Mutating a nanobody against a Lewinella DUF1573 protein

The target is a DUF1573 domain-containing protein from Lewinella sp. 4G2: MLFALLLTVISWSQQADLPVQWVGNKDVVLGTIPRGEDHTITYQFRNLTDGPLLIENVRTSCGCTSSDWEERPVAPDSFGSINVTYDSTKRGYFRKNVKVFFVGHRGGHRLSLSGFVE

The starting nanobody, numbered sequentially along the chain, is: QVQLQESGGGLVQAGGSLRLSCAASGSVFSIYSMGWYRQAPGKQRELVAHSFTDGTEAYADSVKGRFTISRDNAKNTVYLQMNSLKPEDTAVYYCNALQRLSSDEGKAYWGQGTQVTVSS

Modelled complex:
């Protein structure tokens, strides 16, 4: 009974909300791309929190993928950007994951890019 | 790879002041962005103040004008001067060191926290 009431209050006050809203697709498909050209994708997010939001880290799945982002905090309701660059040196299908972490928030946010290098 | 130790927390009356310290060991201090976060019971951890590697600073709106972050690279220490304390500032305060590296090596490091309690 007490736990049920606490769960009800927690459900109404519990913010299961993510700290960001991603703009557009988190899973970007590049299609067919030529070998040996770098390809840069920009992922954008809106800060949904009521305070400044700082990117903790952006992890990529291999050295063939690199990332760049602004070190400064993103203000509430403002947009942040993460640039991800893939070096297309290996022929064939690829799918690379990128994981974004925000300081003080649990869990990572998965992004991806995929395509075929001819 | 860096260890952080906070100190300076305690009980203080509203309107009072405290100075928190965070000593860093293990790595070159100057390559870290250093910050203070706080977490009150039942709330999410929130940024209080941050000192970036280029010397610029950021503050939560709720503490602007009252709190000042500073760092002493020679002592590998970051400070938070907290003035005009309010009961709403009651929280565990955490030191954070943030190093931006290539993909898999970027890390945030946290201290154990120090309790600040502001009585009305």
């Amino acid at each position: 009974m007490l736990f049920a009431l606490l769960l009800t209050v927690i459900s109404w006050s519990q913010q299961a909300d993510l700290p960001v809203q991603w703009v557009g697709n988190k899973d970007v498909v590049l299609g067919t791309i030529p070998r040996g050209e770098d390809h840069t994708i920009t992922y954008q997010f809106r800060n949904l929190t009521d305070g400044p939001l700082l990117i903790e880290n952006v992890r990529t799945s291999c050295g063939c993928t690199s990332s760049d982002w602004e070190e400064r905090p993103v203000a509430p309701d403002s947009f942040g950007s993460i640039n991800v660059t893939y070096d297309s040196t290996k022929r064939g299908y690829f799918r690379k994951n990128v994981k974004v972490f925000f300081v003080g928030h649990r869990g990572g946010h998965r992004l991806s890019l995929s395509g075929f290098v001819e | 790879q860096v260890q952080l130790q906070e100190s300076g927390g305690g009980l203080v009356q509203a309107g009072g002041s405290l100075r928190l310290s965070c000593a860093a060991s293990g790595s070159v201090f100057s390559i870290y962005s250093m910050g203070w976060y706080r977490q009150a019971p039942g709330k999410q951890r929130e940024l209080v103040a941050h000192s970036f590697t280029d010397g610029t600073e950021a503050y939560a709106d709720s503490v602007k004008g009252r709190f000042t972050i500073s760092r002493d690279n020679a002592k590998n220490t970051v400070y938070l001067q907290m003035n005009s304390l309010k009961p709403e500032d009651t929280a565990v305060y955490y030191c954070n060191a943030l190093q931006r590296l290539s993909s898999d090596e970027g890390k945030a490091y946290w201290g154990q926290g120090t309790q600040v309690t502001v009585s009305s």

Every structure and outcome below is a computational prediction rather than a bench measurement.

Step 1. The first mutations are N96E and R100L, both in CDR3. The starting binder has no reliable placement on the target, so neither Asn96 nor Arg100 has known partners. This variant is predicted to bind more weakly than the start, which remains the parent (the best design so far). It has no reliable placement either, so contacts cannot explain the difference.

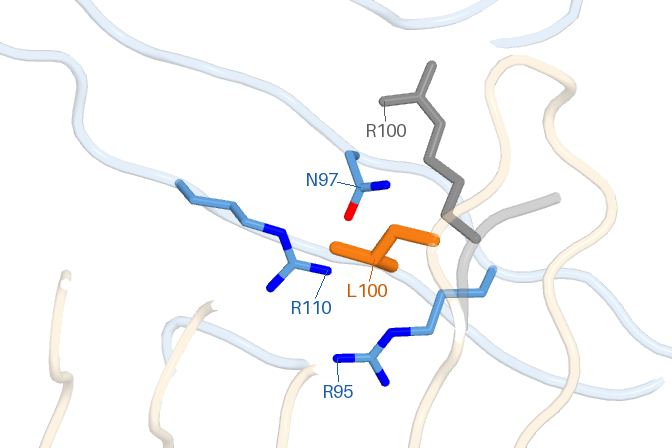
R100L near target Arg95, Asn97 and Arg110, with the old binder laid onto the new pose; close-ups show the old side chain in gray, the new in orange and target residues in blue. Only one of the repeated predictions is pictured each time, with dashes for its possible hydrogen bonds; a bond that most other predictions lack is treated as absent in the text.

Step 2. S33R in CDR1 comes with Y59M in CDR2, again at positions without assignable contacts. The variant is thought to be less able to bind, so the parent stays. Adding a long cation and replacing an aromatic ring leaves the docking just as uncertain.

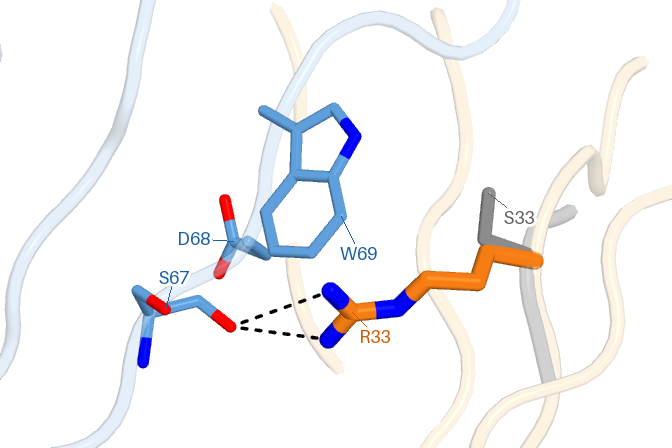
S33R near target Ser67, Asp68 and Trp69, with the old binder laid onto the new pose.

Step 3. T56L replaces a small polar CDR2 residue whose partners are likewise unknown. The predicted outcome is a gain in binding, and this becomes the parent. The binder now settles into a defined position, with Leu56 against target Arg72. Arginine has a greasy stem beneath its charged tip, and leucine probably covers that stem better than threonine can.

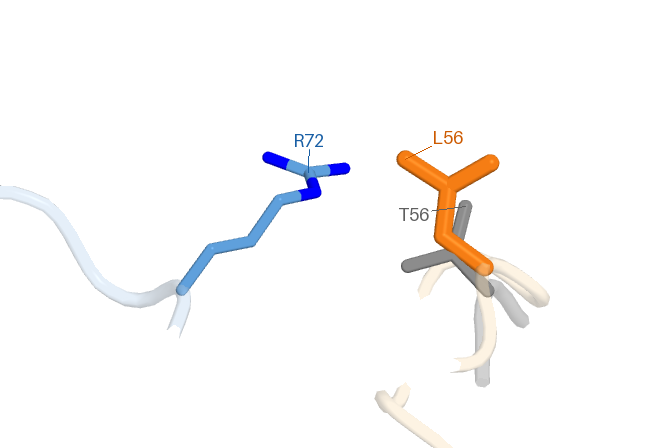
T56L beside target Arg72.

Step 4. F52N and D54W alter CDR2, where Phe52 rests against target Glu71, Arg72 and Pro73, and Asp54 forms a salt bridge with that same arginine. The pair is expected to weaken the complex greatly and is dropped. The binder's position becomes uncertain again. Losing either the hydrophobic cover or the charge pair could be responsible.

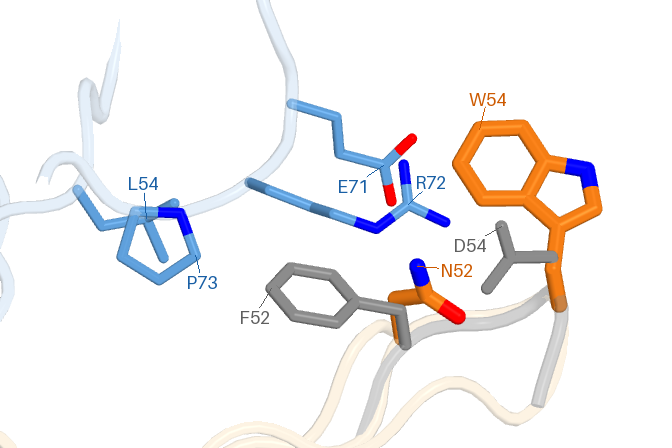
F52N and D54W near target Leu54, Glu71, Arg72 and Pro73, with the variant laid onto the earlier design's pose.

Step 5. Next are L98I and S102L in CDR3. Leu98 lies against target Leu54 and Glu56, while Ser102 has no consistent partner. This binder is predicted to bind far more weakly than the parent, and it no longer docks convincingly. Isoleucine branches closer to the backbone and may fit poorly, but the new leucine could also be disturbing the loop.

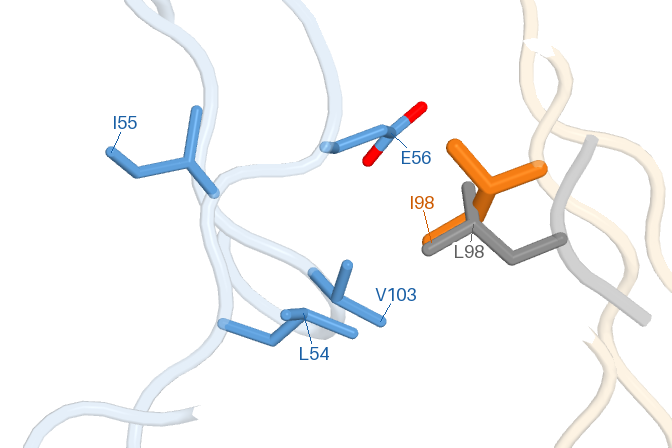
L98I with target Leu54, Ile55, Glu56 and Val103.

Step 6. D54E lengthens the binder's acid that pairs with target Arg72, and N96W enlarges a residue that only grazes target Val103. The variant is thought to be much less able to bind, and no dependable arrangement emerges. Glutamate keeps the charge, so the likelier explanations are its extra reach, crowding by tryptophan, or both.

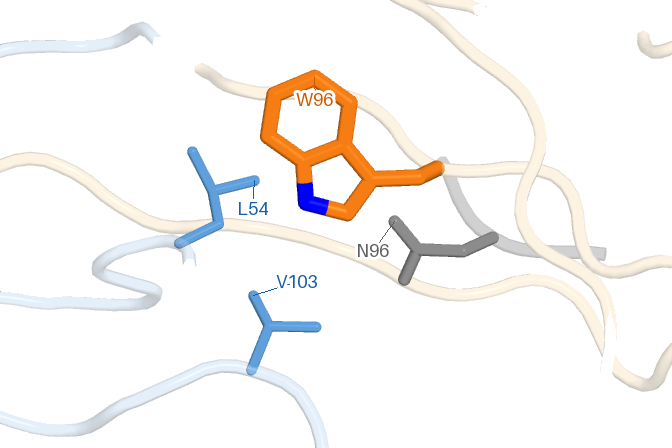
N96W with target Leu54 and Val103.

Step 7. R100I comes alone. The binder's Arg100 forms a salt bridge with target Asp68, hydrogen-bonds to the backbone of target Trp69 and leans against that tryptophan. The predicted outcome is a large loss of binding, so the parent stays. The docking becomes unreliable, probably because isoleucine offers neither the charge nor the hydrogen-bond donors that suit this acidic stretch.

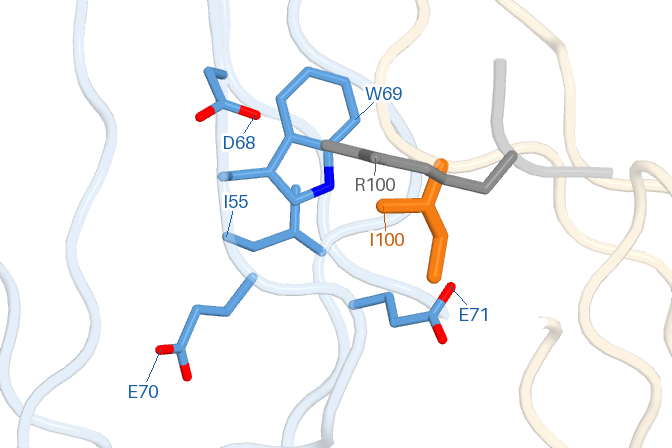
R100I with target Ile55, Asp68, Trp69, Glu70 and Glu71.

Step 8. S30G changes a CDR1 residue with no lasting contact, and F52L shrinks the binder side chain lying on target Glu71, Arg72 and Pro73. Together they are expected to strengthen the complex, and both carry forward. Gly30 has no regular partner, and Leu52 keeps those of phenylalanine. The binder's Thr53 gains hydrogen bonds to target Glu71, including one through the backbone, and framework Leu47 reaches target Leu54. The smaller side chain may let CDR2 sit closer, though this step cannot separate the two mutations.

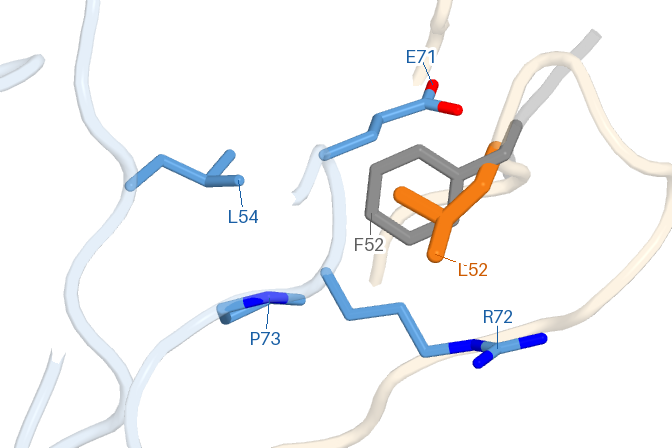
F52L with target Leu54, Glu71, Arg72 and Pro73.

Step 9. L101M and D104Y are both in CDR3. Leu101 has no regular partner, whereas Asp104 makes backbone-mediated hydrogen bonds with target Asn57 and Thr60 and touches target Arg59. This binder is predicted to bind more weakly than the parent and is set aside. Met101 only brushes target Ser67 and Trp69, and Tyr104 only brushes target Val58. Trading hydrogen bonds for glancing contacts plausibly accounts for the loss.

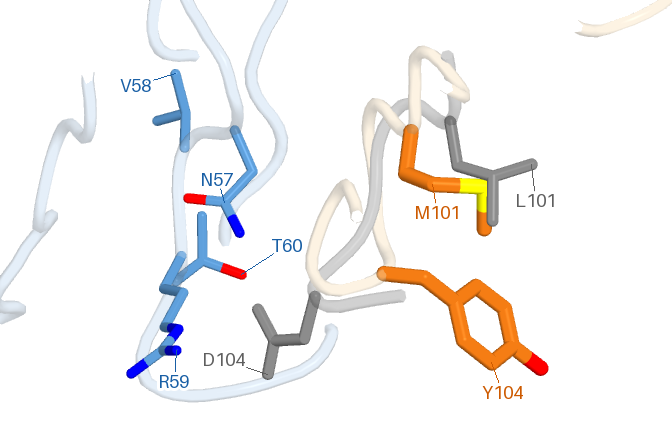
D104Y and L101M, with target Asn57, Val58, Arg59 and Thr60 drawn.

Step 10. D104L changes the same aspartate by itself, beside target Asn57, Arg59 and Thr60. The variant is thought to be far less able to bind, and its placement becomes doubtful. A sizeable hydrophobic side chain seems ill suited to this polar patch, although the contacts do not say why this variant suffers more than the tyrosine-containing one.

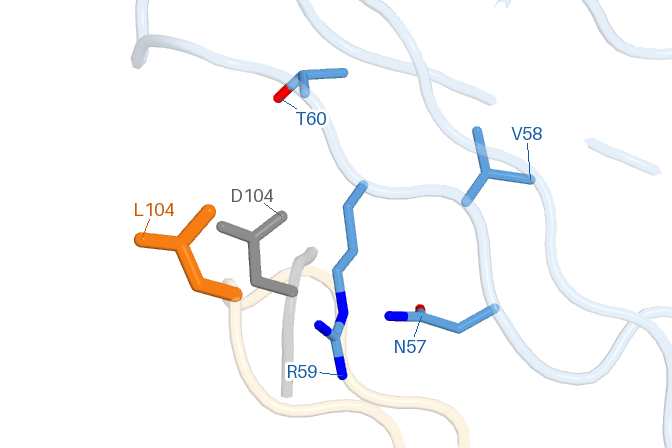
D104L with target Asn57, Val58, Arg59 and Thr60.

Step 11. N96F and A108R enlarge two CDR3 residues. Asn96 skims target Val103, and Ala108 sits against target Glu56, with a backbone hydrogen bond to it. The predicted outcome is a large loss of binding, with no trustworthy docking. Arginine beside glutamate looks attractive on paper, but there may be no room for it, or for the phenylalanine.

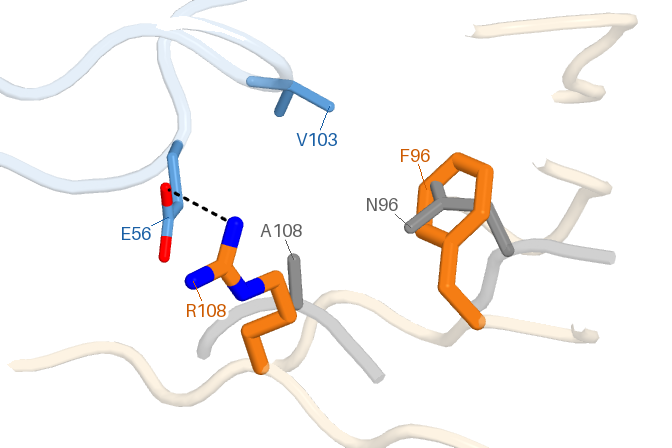
A108R and N96F with target Glu56 and Val103.

Step 12. R100I returns, now with S103N. In this parent, Arg100 lies against target Trp69 and Glu71 and hydrogen-bonds to the tryptophan's backbone, while Ser103 lightly touches target Asn57 and Val58. The pair is expected to weaken the complex sharply, and the defined binding position disappears. Given step 7, losing the arginine is probably sufficient, so little can be said about Asn103.

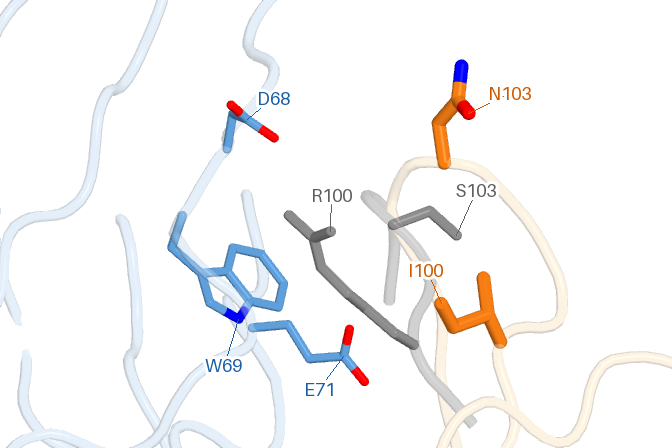
R100I and S103N near target Asp68, Trp69 and Glu71, with the variant laid onto the earlier design's pose.

Step 13. A58R replaces a CDR2 alanine that rests on target Pro73. This binder is predicted to bind far more weakly than the parent and cannot be placed with confidence. A long, charged side chain is probably a poor match for a close contact with a nonpolar proline ring.

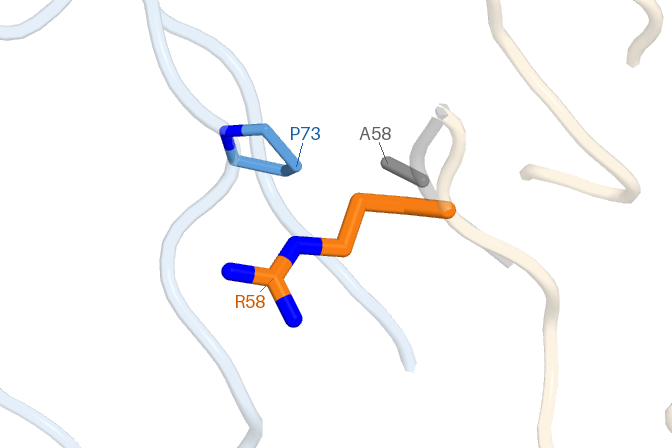
A58R beside target Pro73.

Step 14. L52F restores the binder's original phenylalanine while keeping Gly30. Leu52 currently covers target Glu71, Arg72 and Pro73. The variant is thought to be much less able to bind, so leucine stays. Phe52 keeps those partners and adds target Leu54, but the binder's Thr53 loses its hydrogen bonds and packing with target Glu71. In this setting the ring seems to cost its neighbor more than it adds, which suggests that F52L mattered in step 8.

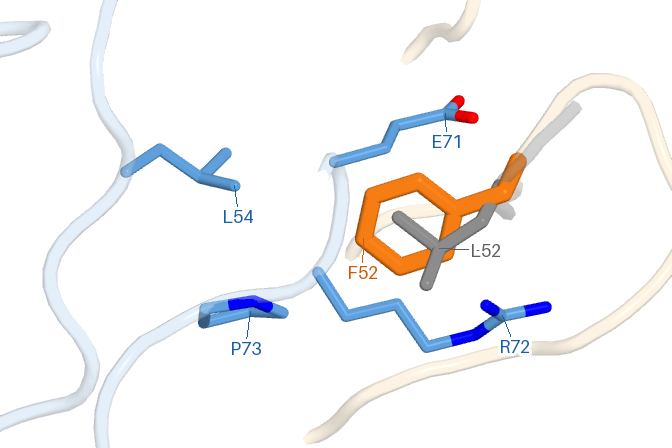
L52F with target Leu54, Glu71, Arg72 and Pro73.

Step 15. S103Q and G106Q put glutamines into CDR3. Ser103 has only light contact with target Asn57 and Val58, and Gly106 makes a backbone hydrogen bond to that asparagine. The predicted outcome is a large loss of binding, and the docking turns uncertain. Either longer side chain might crowd the loop where it meets the target's strand.

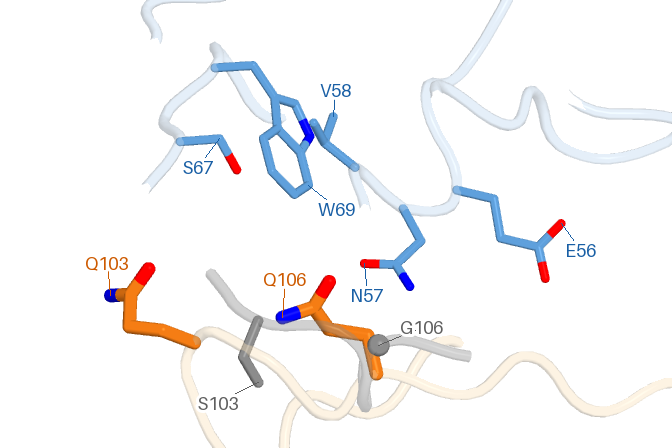
S103Q and G106Q near target Glu56, Asn57, Val58, Ser67 and Trp69, with the variant laid onto the earlier design's pose.

Step 16. G106N changes only the glycine that hydrogen-bonds to target Asn57. It is expected to weaken the complex greatly and is not kept. Asn106 touches that target residue but lacks the backbone bond. The binder's Tyr32 gains contact with target Glu71, while its Leu47, Thr53 and Leu98 lose contact with target Leu54, Glu71 and Glu56, respectively. Glycine probably allows a close approach that a side chain prevents, which would also fit step 15.

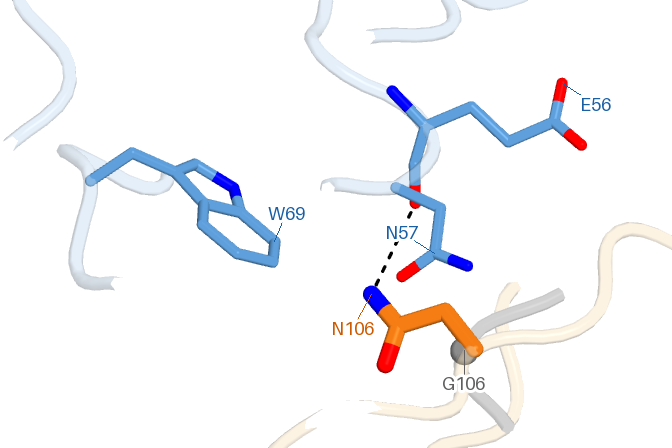
G106N with target Glu56, Asn57 and Trp69.

Step 17. A58V modestly enlarges the binder's alanine on target Pro73. This binder is predicted to bind more strongly and becomes the parent. Its Val58 reaches both Pro52 and Pro73 of the target, apparently filling a nonpolar space that did not suit arginine. Elsewhere, the binder's Tyr32 meets target Glu71 and its Ser103 gains a backbone hydrogen bond to target Trp69. In exchange, Leu47 leaves target Leu54, Leu52 leaves target Glu71, and Thr53 loses its backbone bond to that glutamate.

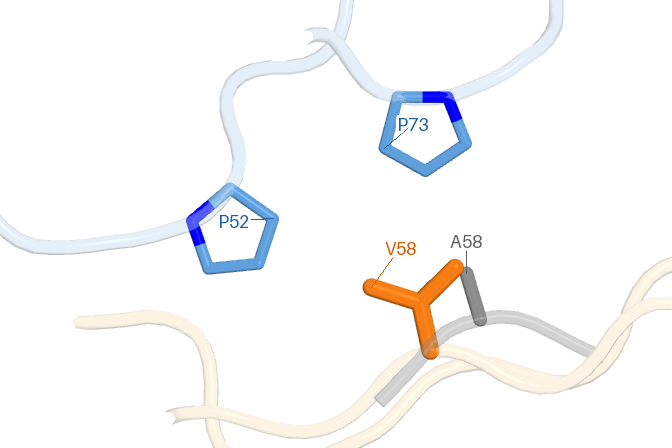
A58V with target Pro52 and Pro73.

Step 18. L52F is now combined with D104G. The binder's Leu52 contacts target Arg72 and Pro73, and its Asp104 hydrogen-bonds to target Asn57 and Thr60. The variant is thought to be better able to bind, and both mutations carry forward. Phe52 lies against target Leu54 and Pro73, while Gly104 just grazes target Trp69. The binder's Leu98 leaves target Leu54, and Arg100 loses its packing with target Glu71 and its bond to the Trp69 backbone.

The contacts do not readily explain this gain, and neither mutation can be credited alone. The binder's Val58 or a more flexible CDR3 may accommodate the ring that was unfavorable in step 14. Since glycine is tolerated here, steps 9 and 10 may reflect unwelcome hydrophobic bulk as well as lost hydrogen bonds.

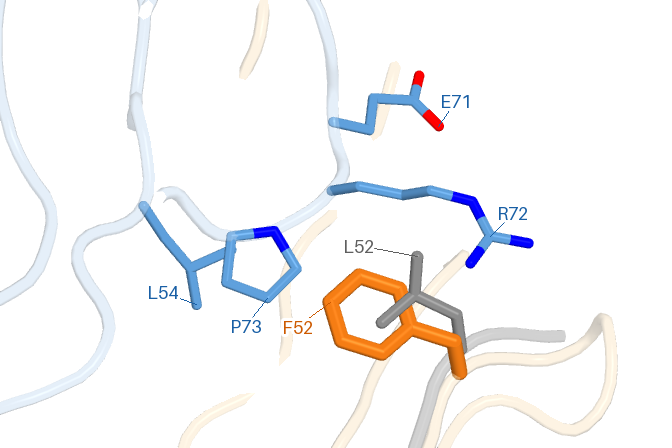
L52F with target Leu54, Glu71, Arg72 and Pro73.

Step 19. Y32F removes the hydroxyl from the CDR1 tyrosine against target Glu71, and D54I replaces the binder's salt-bridge partner for target Arg72. The predicted outcome is a loss of binding, so the parent stays. Phe32 preserves its contact, but Ile54 makes only slight contact with the arginine. The missing salt bridge is the likelier cause, though the hydroxyl may contribute.

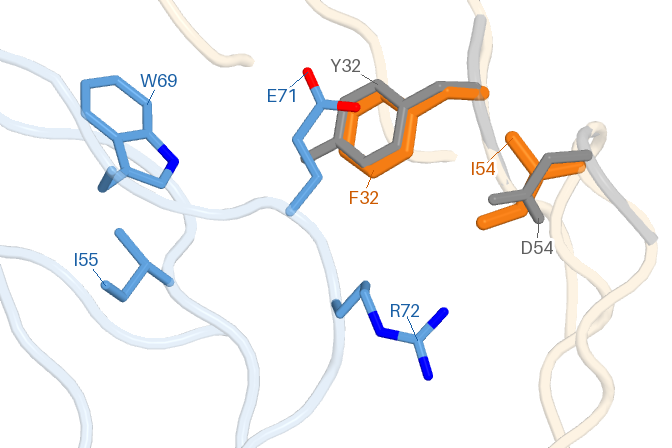
Y32F and D54I with target Ile55, Trp69, Glu71 and Arg72.

The best design overall comes from step 18 and carries S30G, T56L, A58V and D104G, with Phe52 restored. It has a confidently modelled interface and is predicted to bind far better than the start.

Its sequence is: QVQLQESGGGLVQAGGSLRLSCAASGSVFGIYSMGWYRQAPGKQRELVAHSFTDGLEVYADSVKGRFTISRDNAKNTVYLQMNSLKPEDTAVYYCNALQRLSSGEGKAYWGQGTQVTVSS

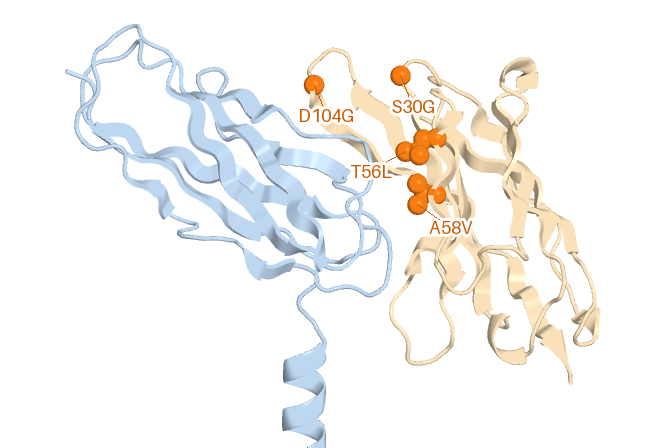
The final complex, with the target in pale blue, the binder in pale orange and side chains that differ from the start as orange spheres.

For this target, the predictions favor a CDR2 that combines hydrophobic packing with one short acid. The binder's Leu56 and Asp54 engage target Arg72, and its compact Val58 meets target Pro52 and Pro73. Binder position 52 wants a hydrophobe near target Pro73, with leucine or phenylalanine preferred depending on the rest of the design. The binder's Tyr32 adds contact with target Glu71.

In CDR3 they favor Arg100, which in the final design lies against target Trp69 and forms a salt bridge with target Glu71. They also favor Gly106, for its backbone bond to target Asn57, and a small residue such as Ala108 against target Glu56. The binder's Leu98 and framework Tyr37 and Trp110 gather around target Val103, while framework Leu47 covers target Pro52.

The clearest things to avoid in the binder are losing Arg100, adding a side chain at 106, and placing arginine at 58 or leucine at 104. Replacing Asp54 and adding bulk at 96 or 108 also look unfavorable in the predictions, but those changes only appear alongside other mutations, so the evidence is weaker.